The binder covers a mostly helical surface on the 5'-deoxynucleotidase of a Desulfurococcaceae archaeon, where leucines, valines and an isoleucine lie among charged side chains. All structures and outcomes here are model predictions, untested by experiment.

Target sequence: MLEVKYELAMRVKNIARAGWMMRGVPPSESETVAAHSYEVAVLALILGGKLRVSGFPVDVEKVLKLALLHDIAESITGDIVKAIKERIPDTVTIELEALRELGMEEYAGLLEELGSGRSVEAYLVEVCDNLATLLQAIRYVNRGYTQVLELAESVRRRLEMLLRSGPLPEEALAILRRTVSDLLVSGEV

Starting minibinder, 93 residues: RRRSKKDDKKDEKKQRKANFALLEMLASFIIALMMASADDDDDRRRRRRLARRLYRLARRLIRRGRRAGRAVSSEESREFLDELRRQLARPFD

Modelled complex:
């Protein structure tokens, strides 16, 4: 398929993230896949920028592609809950077939890199994905959706593990830890 | 349909407990990040002292709220987070 199926891809503007609804957030207030992907991309620019200013190379174009497109297959599959993903042995094939249906298989190698976590850019997007989810979970708990607290703790544990070690020198990891701390404390970086 | 006063009090207690748990989780996380961010032995010692001060402040705020049966308010949470930001931005002694 040589053409991008743009209107199919933009379904992510209307697809709600299931994890919130499973924890009591009504559909009318549930974050869309597109809204999540936007926040991930903005965080990746901020954290990547902090690294670049300190002399650590980050491929900005690559990190933006990864952030914006990491969930694009959900325009075809919907947001598949974790419990189902863990029971389906071949989710990678399903995602690759969704990319082909969208005419976006040229990004398949980039998105497989995200799953492996081997590059700085893929690592950074995984950090930002968990951070975006934590920030959104905090917003939901503050709105009274207290069941979301379980998810907040889950992504906090994952984020702590990611920030303890990654494919970066310790000096760069320290920059990321400080930036995350500042975001959580004040929202200013 | 109108909610009863009993339902409102139950919701407020549940929210206060969730706010306490959220503040405690965030405080512990921020301190863990600061303890891990020491660059050398002198900086690590200074950061550890700062982290312990902020952790004690956070625990005092959380413990005071639990003993009084009240949740950490939005204002208390903001004040706690503002103090953490100030301590993180200041040079050490």
């Amino acid at each position: 398929m040589l053409e991008v199926k743009y209107e199919l891809a933009m379904r992510v503007k209307n697809i709600a993230r299931a994890g919130w609804m499973m924890r009591g957030v009504p559909p009318s207030e549930s974050e869309t896949v597109a809204a999540h992907s936007y926040e991930v991309a903005v965080l990746a620019l901020i954290l990547g920028g902090k690294l670049r200013v300190s002399g650590f190379p980050v491929d900005v174009e690559k990190v933006l592609k990864l952030a914006l497109l990491h969930d694009i297959a959900e325009s075809i599959t919907g947001d598949i809950v974790k419990a189902i993903k863990e029971r389906i042995p071949d989710t990678v094939t399903i995602e690759l077939e969704a990319l082909r249906e969208l005419g976006m298989e040229e990004y398949a190698g980039l998105l497989e890199e995200l799953g492996s976590g081997r590059s700085v850019e893929a690592y950074l997007v995984e950090v930002c994905d968990n951070l975006a989810t934590l920030l959104q979970a905090i917003r939901y708990v503050n709105r009274g959706y207290t069941q979301v607290l379980e998810l907040a703790e889950s992504v906090r544990r994952r984020l702590e593990m990611l920030l303890r070690s990654g494919p970066l020198p310790e000096e760069a990891l320290a920059i990321l830890r400080r930036t995350v701390s500042d975001l959580l404390v004040s929202g200013e970086v | 349909r109108r909610r009863s006063k009993k339902d409102d009090k139950k919701d407020e207690k549940k929210q206060r407990k969730a706010n306490f748990a959220l503040l405690e989780m965030l405080a512990s996380f921020i301190i863990a990040l600061m303890m891990a961010s020491a660059d050398d032995d002198d900086d690590r010692r200074r950061r550890r002292r700062l982290a312990r001060r902020l952790y004690r402040l956070a625990r005092r705020l959380i413990r005071r709220g639990r003993r009084a049966g009240r949740a950490v308010s939005s204002e208390e949470s903001r004040e706690f987070l503002d103090e953490l930001r100030r301590q993180l931005a200041r040079p050490f002694d």

Residues numbered up to 93 below are the binder's, and higher numbers are the target's. The binder's first helix lays L22, M25, L26, F29 and L33 across the surface, while its third helix leans on target V185. Each step makes swaps in the reference, the best design so far.

## Step 1: Around the third helix

Q: What comes of S77R, D82E and A89Q?

A: Predicted binding is improved, and this becomes the reference. Unlike the serine, R77 reaches the target, hydrogen-bonding to N142. The longer E82 rests more fully on V185, and Q89 grazes R178. Extra reach may help, but no single swap can be credited.

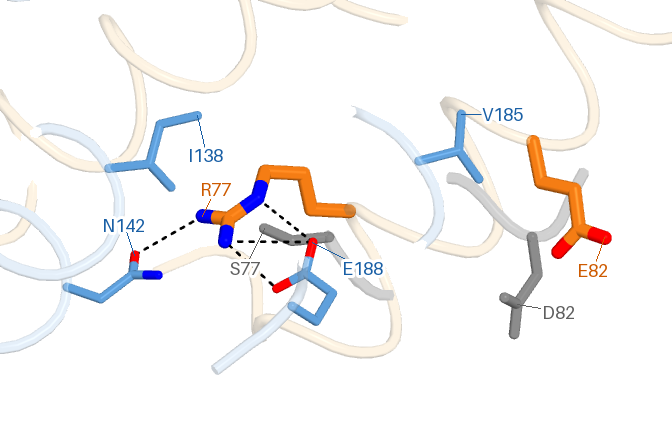
S77R and D82E, old side chains gray and new ones orange, with target I138, N142, V185 and E188 in blue. Throughout, dashed lines are the polar contacts of just the one model drawn; the text goes by what most predictions agree on, which may be fewer bonds.

## Step 2: The tail

Q: Does F92N matter?

A: Computed binding goes up, and the swap is kept. Neither side chain holds a target contact, but neighboring D93 gains a salt bridge to R178. Perhaps the polar residue lets the tail settle differently.

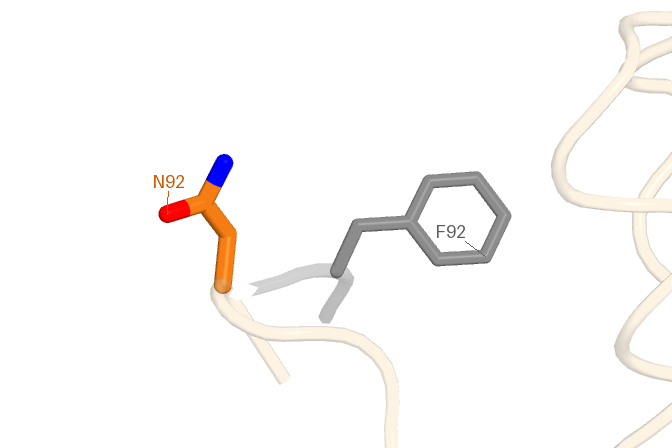
F92N, with the old binder laid onto the new pose and no target residue near enough to draw.

## Step 3: Just past the first helix

Q: How does A36M fare?

A: The modelled interface deteriorates sharply, so the reference stands. Alanine sits against target R177, and methionine adds E160 and R164, but binder L33 loses V180 and S181. The longer side chain may displace its neighbor.

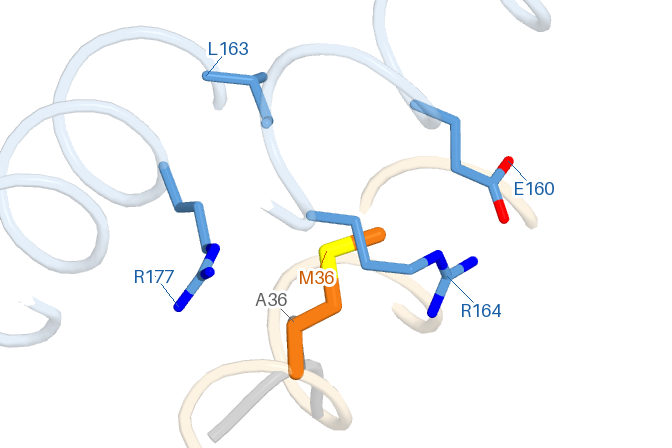
A36M with target E160, L163, R164 and R177.

## Step 4: Arginine to tyrosine

Q: What about R78Y in the third helix?

A: It is expected to reduce affinity greatly, and is dropped. Arginine lies against target V185, whereas tyrosine only brushes it here. Binder R77 also loses a salt bridge to E188.

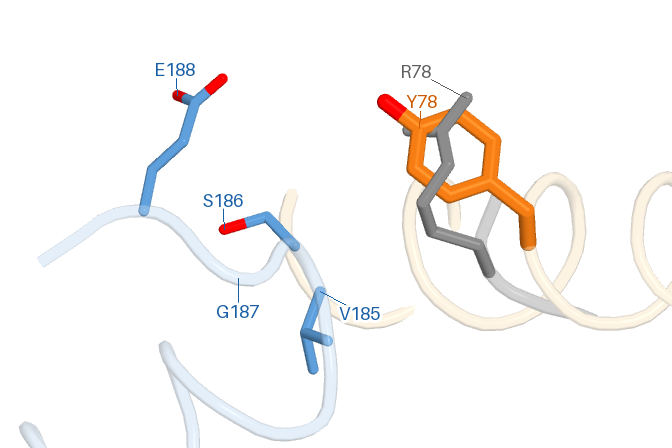
R78Y beside target V185, S186, G187 and E188.

## Step 5: Shorter side chains

Q: Where do M25L, M34A and R85N lead?

A: Predicted binding is reduced, and the reference stays. L25 keeps methionine's partners, and A34 gives up only a faint touch on S181. Neutral N85 hydrogen-bonds to target D182 where arginine forms a salt bridge, a plausible cost that this step does not isolate.

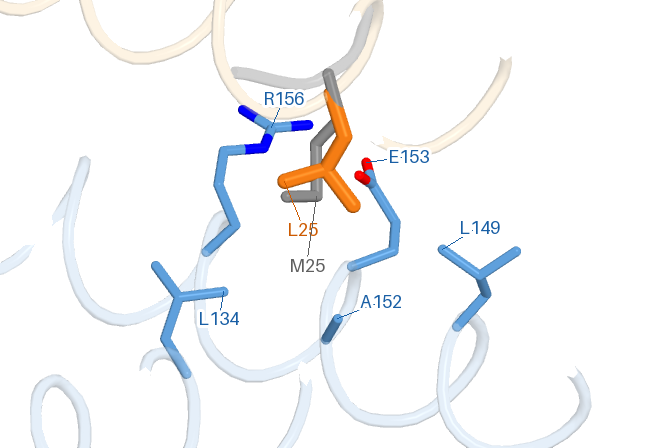
M25L among target L134, L149, A152, E153 and R156.

## Step 6: A charge at 36

Q: What does A36K do?

A: Computed binding goes down steeply, so alanine remains. Lysine leaves target R177, which shares its charge, and merely skims E170. Since neutral methionine also fares poorly, size is the likelier common problem.

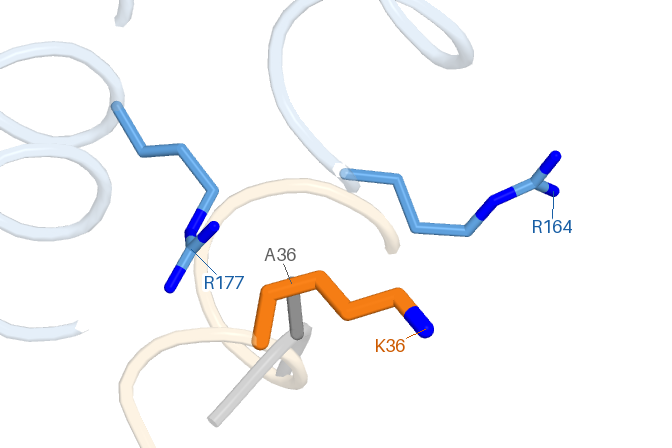
A36K near target R164 and R177.

## Step 7: Adding proline

Q: What if A36M and R78Y come with A38P?

A: Predicted binding is greatly reduced, and none is kept. P38 settles closer against target E170, M36 again reaches E160 and R164, and L33 again loses S181. Y78 does lie against V185 this time, so losing that contact cannot be a general account of tyrosine's effect.

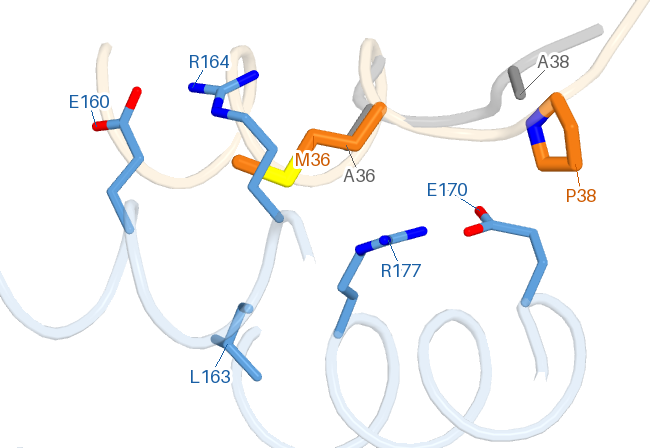
A36M and A38P with target E160, L163, R164, E170 and R177.

## Step 8: A ring at 25

Q: How do Q15K, M25F, A38P and L57A compare?

A: Predicted binding is essentially unchanged, and the reference holds. F25 adds target L134 and L149 to methionine's contacts, and P38 meets E170. However, K15 loses glutamine's hydrogen bond to the V141 backbone, and L33 leaves L163. Position 57 stays off the target. Gains and losses may cancel.

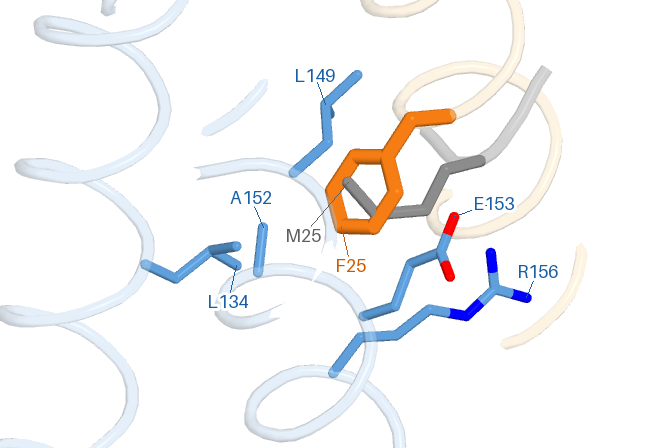
M25F among target L134, L149, A152, E153 and R156.

## Step 9: Facing target V185

Q: What follows from I30Y, L81T and E82Y?

A: The modelled interface deteriorates badly, and all are discarded. Y30 extends beyond isoleucine's L184 contact to S181 and V185. T81 closes on V185 while Y82 loses it. Binder L22 slips off V141, and L33 off V180 and S181, suggesting that added bulk unseats the first helix.

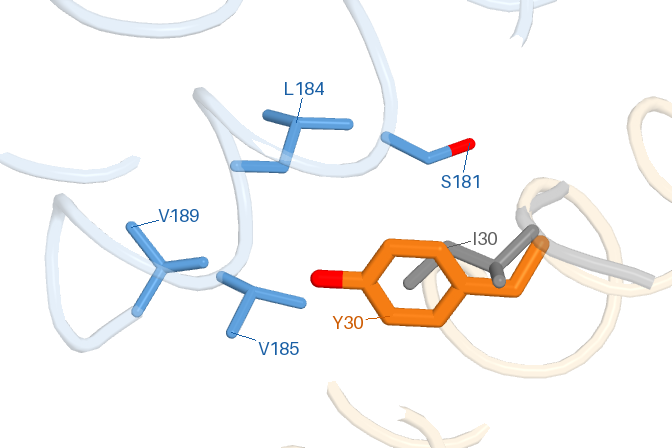
I30Y with target S181, L184, V185 and V189.

## Step 10: Exchanging aromatics

Q: What happens with F29L, S37Y, R78Y and E82K?

A: Computed binding goes far down, leaving the reference in place. The smaller L29 misses target L134 and L159, hydrophobic partners of the phenylalanine ring. Y37 finds A174, and Y78 and K82 meet V185. Because R78Y is costly alone, the share due to F29L is uncertain.

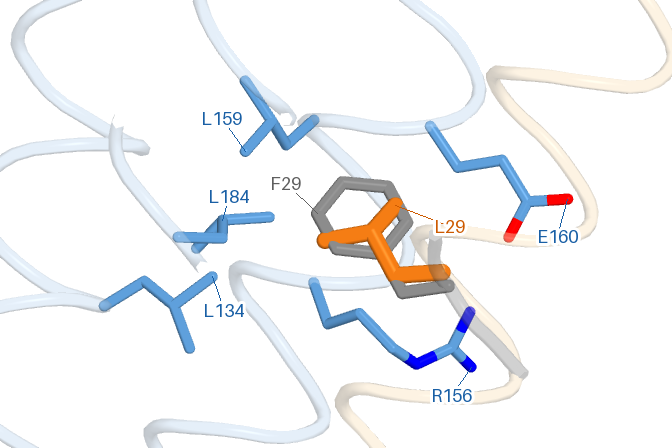
F29L with target L134, R156, L159, E160 and L184.

## Step 11: From helix to tail

Q: And L33F, A38G, S74A and D93E?

A: Together they are expected to reduce affinity substantially, and are set aside. F33 trades target V180 and S181 for E160, while G38 and A74 shed only glancing contacts. E93 keeps its charge but loses the R178 salt bridge, so geometry may matter as well.

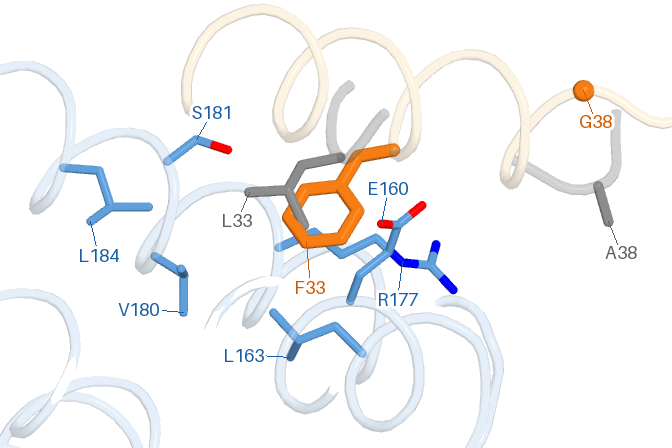
L33F and A38G with target E160, L163, R177, V180, S181 and L184.

## Step 12: Shifting charge

Q: What do Q15K, A32R, S37G and D40S bring?

A: The modelled interface improves, giving a new reference. Where alanine hardly reaches target E160, R32 forms a salt bridge, despite the like charge of nearby R156. K15 exchanges the V141 hydrogen bond for packing against G144 and T146. G37 still skims the target, and S40 stays clear. The new bridge is a plausible contributor, though untested alone.

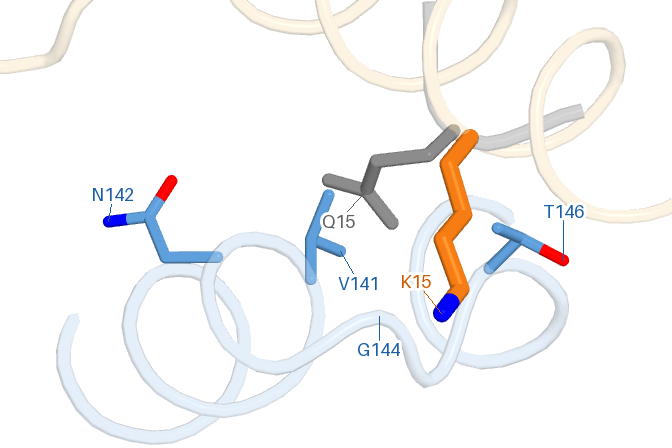
Q15K with target V141, N142, G144 and T146.

## Step 13: Along the first helix

Q: How does the binder take L22Y, L26T, I30A and R77N?

A: Predicted binding is severely reduced, and the swaps are dropped. The binder cannot be placed reliably, so its new contacts are unknown. In the reference, L22, L26 and I30 cover target I138, V141, L149 and L184, and R77 bonds to N142. Disturbing that largely hydrophobic fit may be responsible.

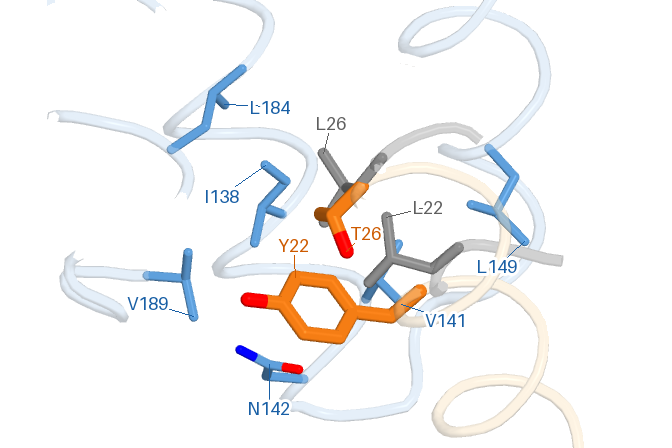
L22Y and L26T with target I138, V141, N142, L149, L184 and V189.

## Step 14: Reversing a loop charge

Q: Does D39K make a difference?

A: Computed binding goes down, so aspartate stays. Neither residue has a stable target partner. Binder L33 loses S181, but the contacts do not explain why.

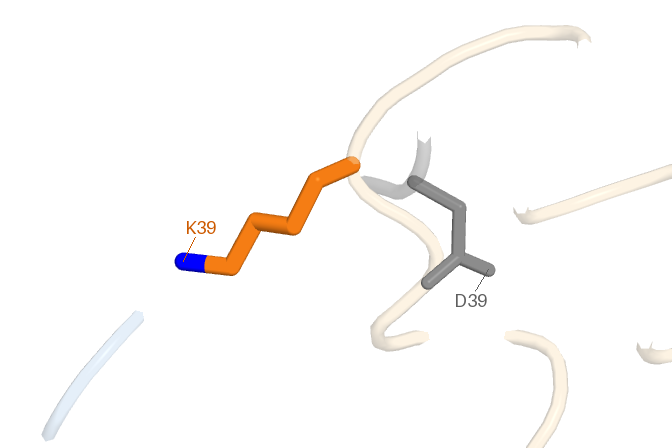
D39K, with no target residue close enough to draw.

## Step 15: Both contacting helices

Q: What results from K15R, L33M, L81Q and R85K?

A: The modelled interface deteriorates markedly, and the reference is retained. R15 loses target T146, M33 trades S181 for E160, and Q81 moves onto V185. K85 also lies on V185, abandoning arginine's bonds to D182, S181 and the R178 backbone. Lysine's single amine probably cannot reproduce that network, though the other swaps may share the cost.

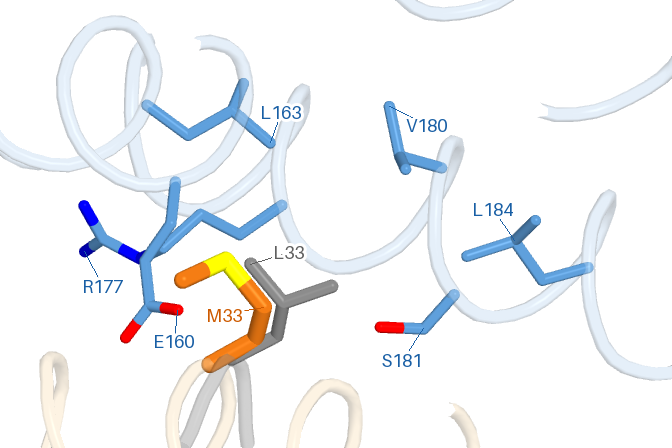
L33M with target E160, L163, R177, V180, S181 and L184.

## Step 16: Leucine to valine

Q: What is the effect of L88V?

A: Predicted binding is strongly reduced, and leucine stays. Neither residue steadily touches the target, yet R85 loses its packing against S181, and D93 against R178. Valine is smaller and less suited to helices, so it may shift the third helix and tail.

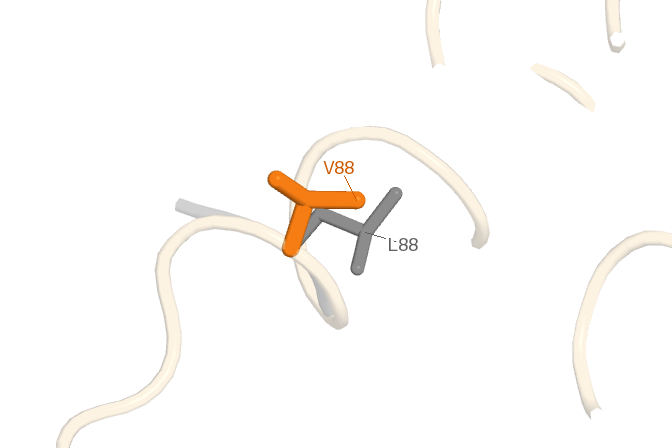
L88V, with no target residue within drawing distance.

## What the target wants

The best design comes from step 12, with predicted binding greatly improved over the start. It carries Q15K, A32R, S37G, D40S, S77R, D82E, A89Q and F92N.

Final sequence: RRRSKKDDKKDEKKKRKANFALLEMLASFIIRLMMAGADSDDDRRRRRRLARRLYRLARRLIRRGRRAGRAVSSEERREFLEELRRQLQRPND

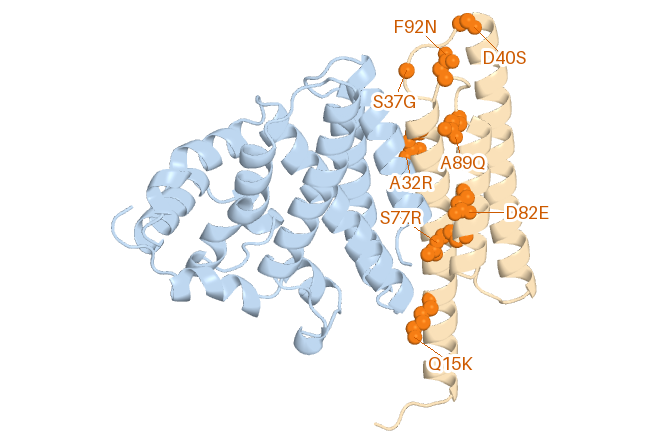
The final complex, target pale blue and binder pale orange, with side chains that differ from the start as orange spheres.

The predictions favor a hydrophobic face on the binder's first helix: leucines at 22 and 26 over target I138, phenylalanine at 29 reaching L134 and L159, isoleucine at 30 on L184, and leucine at 33 against L163 and S181. Position 25 appears more tolerant among large nonpolar residues. Around that face they favor charged side chains with matching target partners: R32 with E160, R77 with N142, R85 with S181 and D182, and D93 with R178. Most of these preferences are inferred from grouped swaps.

Single swaps support a small alanine at 36, arginine over tyrosine at 78 and, away from direct contact, D39, L88 and N92. The predictions argue against long side chains at 36 and, less certainly, against rings at 30 or 33 that gain contacts while existing packing is lost.